Substitutions in an antibody Fv against a recombinase catalytic domain protein

The target is a resolvase/invertase-type recombinase catalytic domain-containing protein from Oscillospiraceae.

Target sequence: MRAWLYCRVTNGWDADSRDHLALQKAELERFCAEQGLTVAGATMVTGSGKKELQELVRSGVDQDAYDVLVGVSATRFGGDILSLLQMGKALAEQGKGLCMVRENISTHPDIVLQSVSEPSESQEMRGLSL

Starting Fv, with its heavy chain (HC) and light chain (LC) each numbered sequentially: VH: EVQLQQSGAELVRPGASVKLSCTASGFTGIWGKMHWVKQRPEQGLEWIGRIVPRSGVARYAPKFQDKATITADTSSNTAYLQLSSLTSEDTAVYYCTRLERKPSSSKIYWGQGTTLTVSS VL: DIQMTQTTSSLSASLGDRVTISCRASQDINNNLNWYQQKPDGTVKLLIYYASNLQSGVPSRFSGSGSGTDYSLTISNLEQEDIATYFCQQDRRLPWTFGGGTKLEIK

Co-folded model of the target and the binder:
Amino acid sequence: MRAWLYCRVTNGWDADSRDHLALQKAELERFCAEQGLTVAGATMVTGSGKKELQELVRSGVDQDAYDVLVGVSATRFGGDILSLLQMGKALAEQGKGLCMVRENISTHPDIVLQSVSEPSESQEMRGLSL
Amino acid sequence: EVQLQQSGAELVRPGASVKLSCTASGFTGIWGKMHWVKQRPEQGLEWIGRIVPRSGVARYAPKFQDKATITADTSSNTAYLQLSSLTSEDTAVYYCTRLERKPSSSKIYWGQGTTLTVSS
Amino acid sequence: DIQMTQTTSSLSASLGDRVTISCRASQDINNNLNWYQQKPDGTVKLLIYYASNLQSGVPSRFSGSGSGTDYSLTISNLEQEDIATYFCQQDRRLPWTFGGGTKLEIK
Repeated sequence: MRAWLYCRVTNGWDADSRDHLALQKAELERFCAEQGLTVAGATMVTGSGKKELQELVRSGVDQDAYDVLVGVSATRFGGDILSLLQMGKALAEQGKGLCMVRENISTHPDIVLQSVSEPSESQEMRGLSL
Repeated sequence: EVQLQQSGAELVRPGASVKLSCTASGFTGIWGKMHWVKQRPEQGLEWIGRIVPRSGVARYAPKFQDKATITADTSSNTAYLQLSSLTSEDTAVYYCTRLERKPSSSKIYWGQGTTLTVSS
Repeated sequence: DIQMTQTTSSLSASLGDRVTISCRASQDINNNLNWYQQKPDGTVKLLIYYASNLQSGVPSRFSGSGSGTDYSLTISNLEQEDIATYFCQQDRRLPWTFGGGTKLEIK
């Protein structure tokens, strides 16, 4: 299964953020290694990322460049829950998944969120926080 | 026990239409993608298109967009390939395949093939 | 579209031989390459996926290698049942494209 990493920050000068592009990419690469996913590529954005994300969704459909689009959190894909749901639906229509690592959410049935979420009773929500 | 069972051989006249079927058994999910492939001895293997059965959304190679229509019926786990305005160029063996990419593996299953003969 | 080329259309070898079948892509396909065996009766079987991963139930005498644009299937210790046509196929992009095939015959 091929993963495409999406990393975004609003402002590239806020280097103290834990969501810095390099930290996001590293977190997603660890997730892919744990899940057995192949990293097909990465999109790194400073700003709103609206145009870049729209093109990434289109290229996944038109070129079949990936099977799942992966980000560290829902807010990296934008702040609008309706837009996030619409994007997830558009990808699902083409048999592709959307994954948000920190929320432990996947729209792809074959990505079982079994990593640290297995019965430790850690109080982390498994795909229910959205 | 995973199988793709295709419909039987067809003999049809030029200008007619035909609908080939491919029934999947032994699958527990509907997330897989069903593909159709054409084989002729001198043209080799050509990808026609694929469908996502859950959504019904299909995609086609440009050369088949006006020739082929791919549909699916999730209640019967069956995908269909309809070919229109048949000519001798459509005489071939047609395969269905099912692609399932798991996190650390891929599974690709092939049907047995359906021979289509277009003859006057 | 990505063109797939198998320059060898037919190959003759003896039982027990080691043979290598080459496949070349017109652009980098990042190991998105599958190898298929088609028996004379038309039955098609996946041998290798993602350039080098052996499919479950396929004998270990089959192996895949390569990267970028150049890929190979190796069959060691040829057996009678290996009489078939072998195809490479890229799944990096739609449309899927296939090599022209290499027909393997045993002397």

All structures and binding outcomes here are computed rather than measured.

Scoring of LC D91Y places its predicted binding far below that of the parent sequence, the best design so far. The aspartate, in CDR-L3, hydrogen bonds through its backbone to target R2. Tyrosine has the same backbone, so lost negative charge near the arginine, or added bulk, may be responsible. The variant has no reliable pose in which to check this.

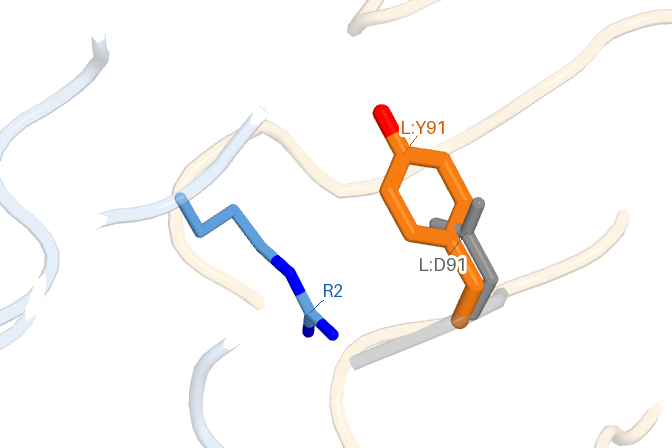
LC D91Y is overlaid on the parent pose beside target R2, with the old side chain gray, the new one orange and the target blue. Each close-up shows one of several predicted models, with close polar atoms joined by dashes; the description keeps to bonds found in a majority of the models.

The predicted outcome of HC S55Y + HC P103R + LC Y50H is a large loss of binding. In the parent, HC S55 hydrogen bonds to the backbone of target E93, HC P103 rests against target M1 and D110, and LC Y50 meets target T38. Three contacting loops change together and no dependable pose emerges, so no single substitution can be blamed.

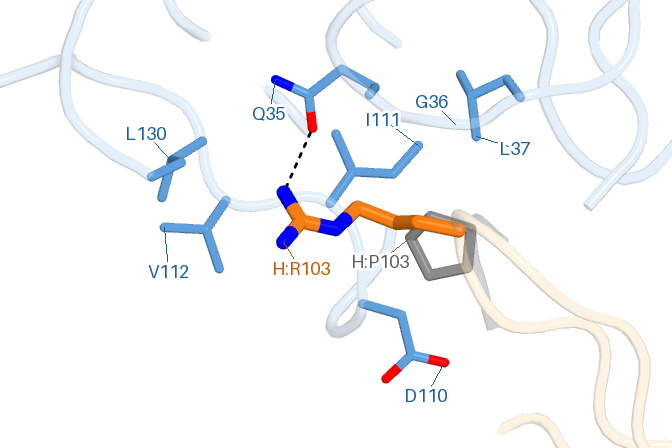
HC P103R is shown with target Q35, G36, L37, D110, I111, V112 and L130.

Carrying HC R101S, the modelled complex appears far less stable than the parent. This CDR-H3 arginine lies against target M1 and forms a salt bridge with target D67, despite the like charge of target R2 nearby. The variant's placement is uncertain, but a short, neutral serine probably cannot replace either contact.

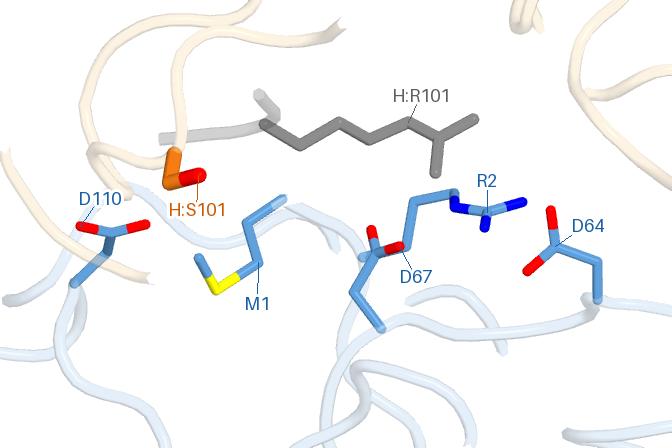
HC R101S is overlaid on the parent pose near target M1, R2, D64, D67 and D110.

Scoring puts LC D91T far below the parent in predicted binding, with no trustworthy pose. Threonine is close to aspartate in size, so bulk alone cannot explain both results at this position. The shared change is the loss of a carboxylate, which may attract target R2 or shape the loop that bonds to it.

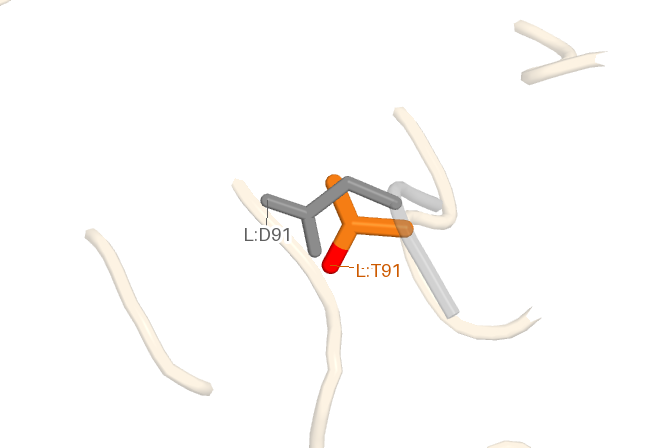
LC D91T is overlaid on the parent pose, with no target residue close enough to draw.

The computed outcome of HC S55K + HC K102Y + LC D91K is a steep drop in binding. Tyrosine cannot keep the salt bridge from HC K102 to target D110, LC K91 reverses a charge near target R2, and HC K55 replaces the small serine against target E93. Any of these might contribute, and the new contacts cannot be reliably assigned.

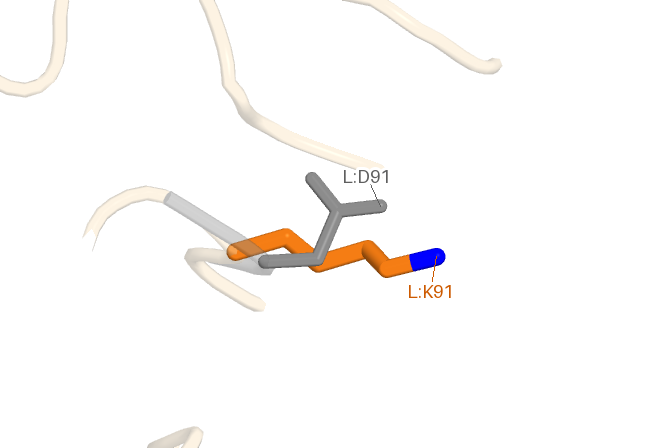
LC D91K is overlaid on the parent pose, with no target residue within drawing distance.

With HC K33E + HC R101Y + HC S104T, the predicted complex looks much less stable and has no settled pose. Glutamate could relieve repulsion between HC K33 and target K96, while threonine adds a methyl group where HC S104 touches target G36. However, the arginine that pairs with target D67 is removed again, which may outweigh any benefit.

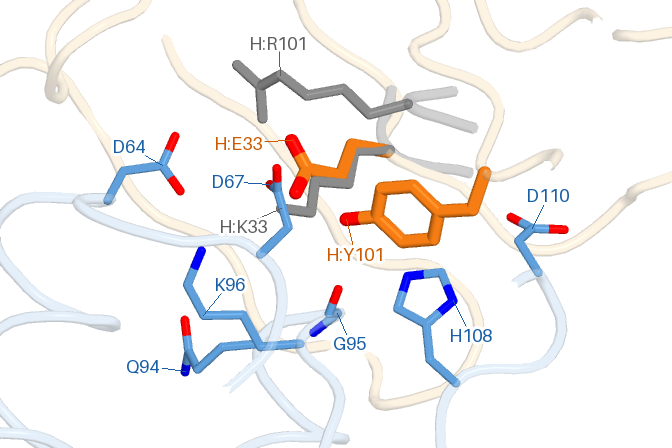
HC R101Y and HC K33E are overlaid on the parent pose near target residues including D64, D67, K96 and D110.

Scoring of HC S55E places it far below the parent in expected binding. The CDR-H2 serine fits against target E93 and hydrogen bonds to its backbone. Glutamate lacks the hydroxyl donor and brings a longer, acidic side chain toward another acid. Crowding or repulsion is plausible, though there is no dependable pose to show either.

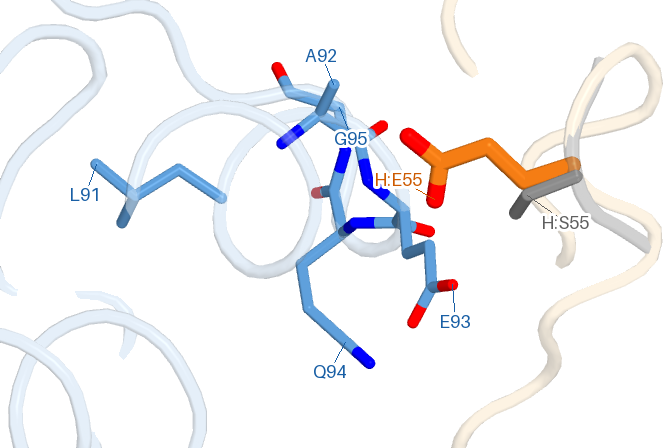
HC S55E is overlaid on the parent pose beside target L91 through G95.

The predicted outcome of HC V57A + LC R93I is a gain in binding. HC position 57 only grazes target E93 and Q94, before and after. In CDR-L3, arginine merely brushes target Q63 and D64, whereas isoleucine settles against Q63. Elsewhere, HC R101 gains packing with target D67 and HC R59 loses it with target V61. The compact isoleucine may fit better than a flexible arginine, but neither substitution is tested alone. Both enter the parent sequence.

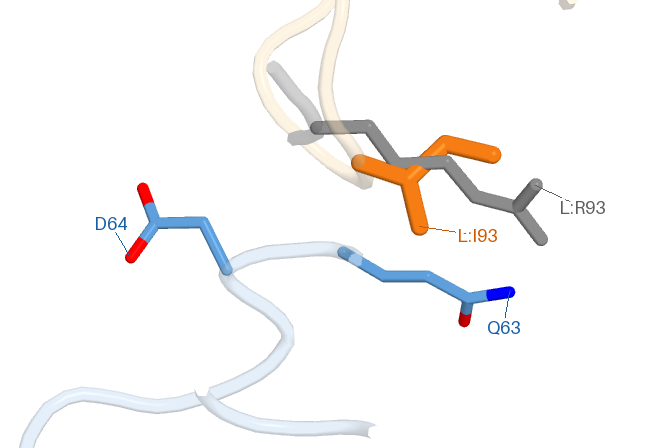
LC R93I is shown beside target Q63 and D64.

Carrying HC W31Y, the modelled complex appears more stable, and the tyrosine is carried forward. This CDR-H1 ring covers target A92, G95, K96, H108 and P109 as tryptophan does, giving up only G97. HC R50 also gains a salt bridge with target D64, suggesting that the smaller ring lets neighbouring residues seat better.

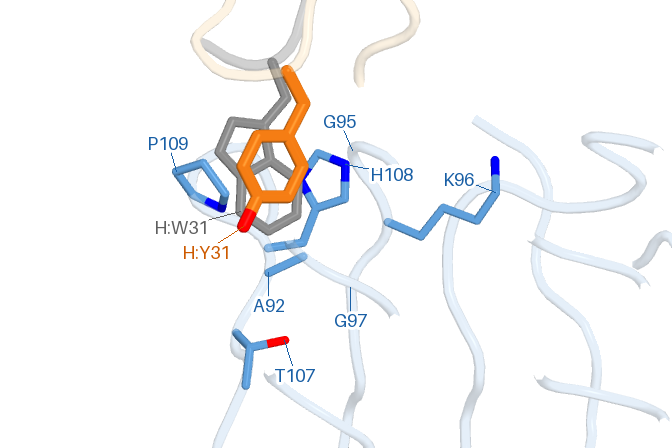
HC W31Y is shown among target A92, G95, K96, G97, T107, H108 and P109.

Scoring of HC Y31W + HC K107R + LC I93R puts predicted binding below the parent's. The restored tryptophan now makes no lasting contact, and HC position 107 makes none with either residue. LC R93 still meets target Q63, but LC L94 stops packing there, and the bridge from HC R50 to target D64 disappears. Undoing two retained substitutions probably contributes, though the three effects cannot be separated.

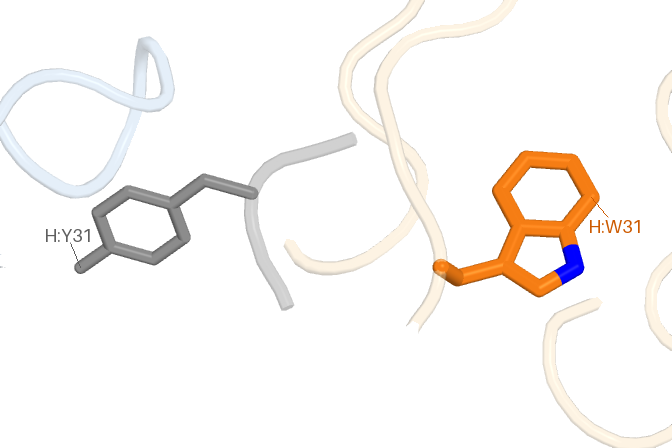
HC Y31W is shown with the parent overlaid on the new pose and no target residue close enough to draw.

The outcome of HC R50K + LC L94H is a large predicted loss of binding. In CDR-H2, lysine loses the arginine's salt bridge with target D64 and hydrogen bond to target Q94, yet stays near the positive target K96. Arginine's broad guanidinium group may span two partners in a way that a single amine cannot. LC H94 gains a hydrogen bond to the backbone of target D62 but gives up leucine's packing against target Q63, so either substitution could be costly.

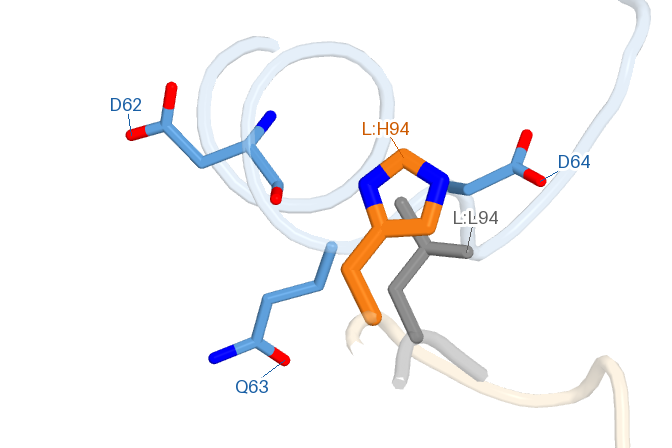
LC L94H is shown beside target D62, Q63 and D64.

With HC Y31V + HC P103G + LC R92N, the computed complex appears far less stable and cannot be placed with confidence. Valine probably covers less of the target patch under HC Y31. Glycine removes the rigid proline ring that meets target M1, L37 and D110, and LC R92N alters a residue whose backbone bonds to target R2. Lost packing and a looser CDR-H3 are both possible causes.

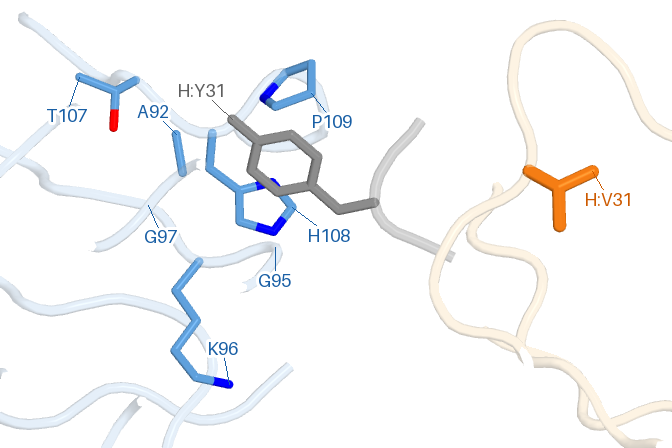
HC Y31V is overlaid on the parent pose near target residues including A92, G95, K96, H108 and P109.

Scoring places HC K102R + LC L94F far below the parent in predicted binding. The CDR-H3 arginine trades packing against target D110 for a salt bridge with it. Phenylalanine keeps contact with target D64 but loses both the packing and the backbone hydrogen bond with target Q63. HC R50 also loses its bridge to target D64, and HC R101 its packing with target M1 and R2. Both rings tried at LC position 94 seem to fit target Q63 less well than leucine, though neither is tested alone.

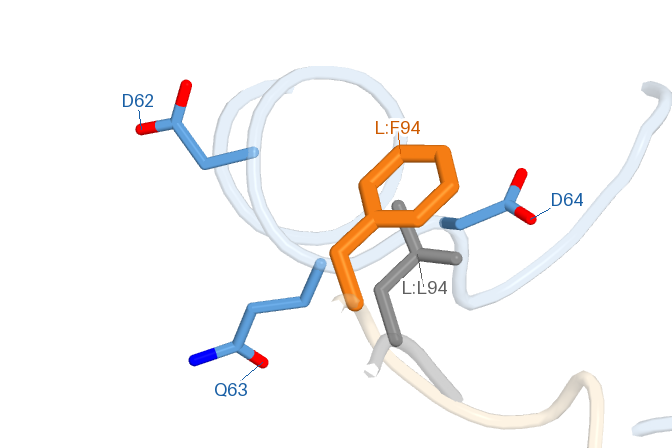
LC L94F is shown beside target D62, Q63 and D64.

The modelled outcome of HC L99D + HC K102R is a loss of binding. HC position 99, in CDR-H3, has no persistent target contact before or after. HC R102 again pairs with target D110, while HC R101 loses its packing with target M1 and its bridge to target D67. LC N30 and LC Y50 gain hydrogen bonds to the target backbone, but LC R92 loses its bond to target R2. Both variants containing HC K102R disturb HC R101, hinting that the new salt bridge comes at its neighbour's expense.

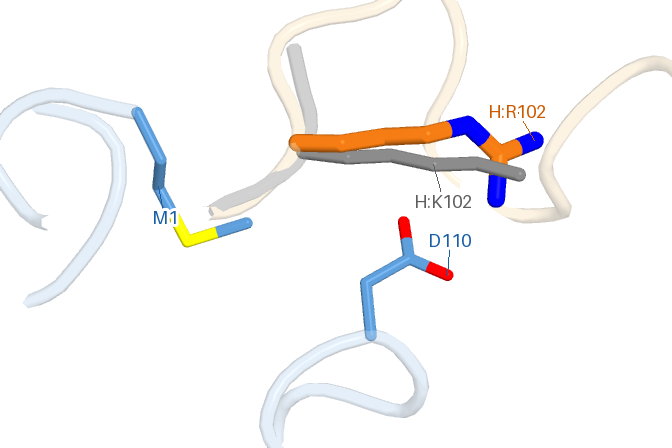
HC K102R is shown with target M1 and D110.

Carrying HC G32A, the predicted complex appears much less stable. Neither residue holds a steady target contact, yet the pose shifts and HC R50 loses its bridge to target D64. Direct contacts do not explain this. Glycine may permit a backbone shape or tight fit in CDR-H1 that even a methyl group disrupts.

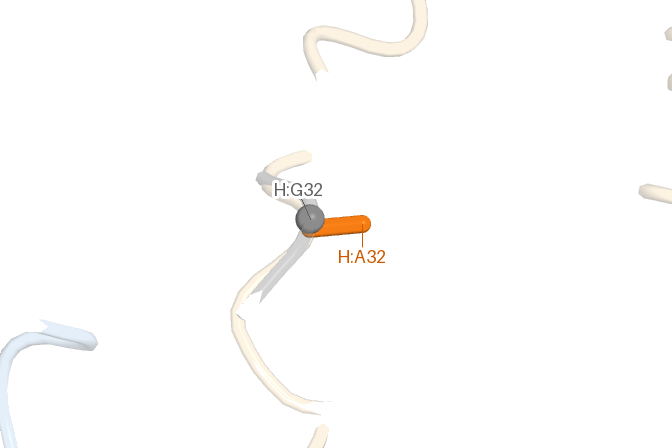
HC G32A is shown with no target residue near enough to draw.

Scoring of HC L99D + HC S106Q + HC K107N places predicted binding above the parent's, and all three CDR-H3 substitutions are kept. Unlike serine, the longer glutamine reaches the backbones of target M1 and G36 and hydrogen bonds to both. The other two positions still make no lasting contact. HC K33 takes over the salt bridge to target D67 from HC R101, which exchanges packing with target M1 for a backbone hydrogen bond. The backbone of HC Y31 also bonds to target D110. Glutamine offers the most direct explanation, but its companions may help by reshaping the loop.

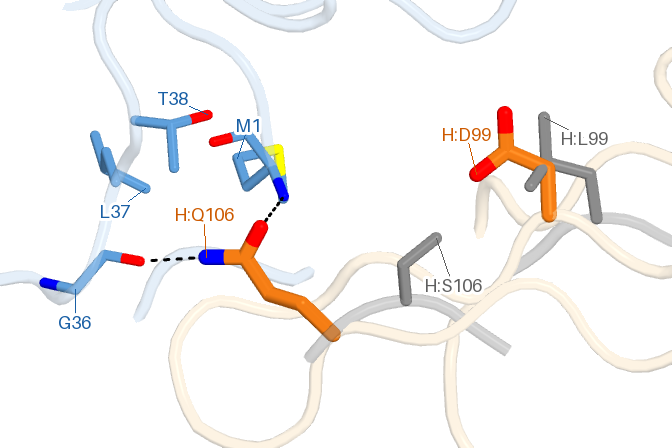
HC S106Q and HC L99D are shown with target M1, G36, L37 and T38.

This variant is the best overall and is predicted to bind far better than the start. It carries HC W31Y + HC V57A + HC L99D + HC S106Q + HC K107N + LC R93I.

Final sequence: VH: EVQLQQSGAELVRPGASVKLSCTASGFTGIYGKMHWVKQRPEQGLEWIGRIVPRSGAARYAPKFQDKATITADTSSNTAYLQLSSLTSEDTAVYYCTRDERKPSSQNIYWGQGTTLTVSS VL: DIQMTQTTSSLSASLGDRVTISCRASQDINNNLNWYQQKPDGTVKLLIYYASNLQSGVPSRFSGSGSGTDYSLTISNLEQEDIATYFCQQDRILPWTFGGGTKLEIK

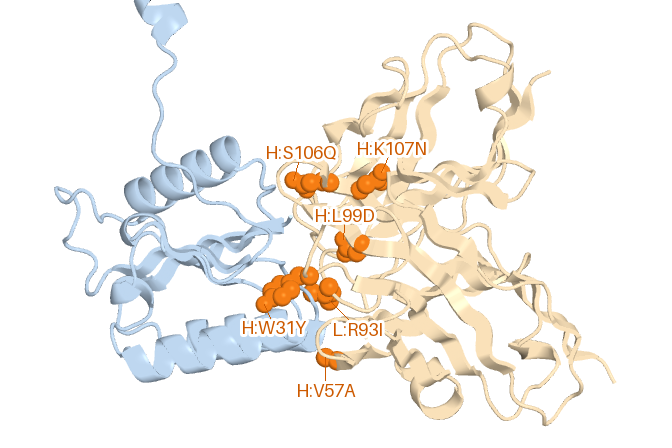
The final complex shows the target in pale blue, the binder in pale orange and the side chains changed from the start as orange spheres.

The predictions favor a binder that meets this target's acids with positive side chains: HC R59 at target D62, HC R50 at target D64 and HC K33 at target D67. For packing, they prefer tyrosine to tryptophan at HC position 31, over target A92, G95, K96, H108 and P109. On evidence from combined substitutions only, they also favor aliphatic LC I93 and LC L94 against target Q63, rigid HC P103 against target M1, and a long polar HC Q106 reaching the target backbone. Single substitutions support keeping the small hydroxyl of HC S55 at target E93, the acidic LC D91 near target R2, and HC G32. They support HC R101 too, although it is tested only before its salt bridge passes to HC K33.

The predictions argue against larger residues at HC positions 32 and 55 and against removing the LC D91 carboxylate. More tentatively, they disfavor rings at LC position 94, lysine at HC position 50 and arginine at HC position 102. A new contact should be weighed against whatever its neighbours lose.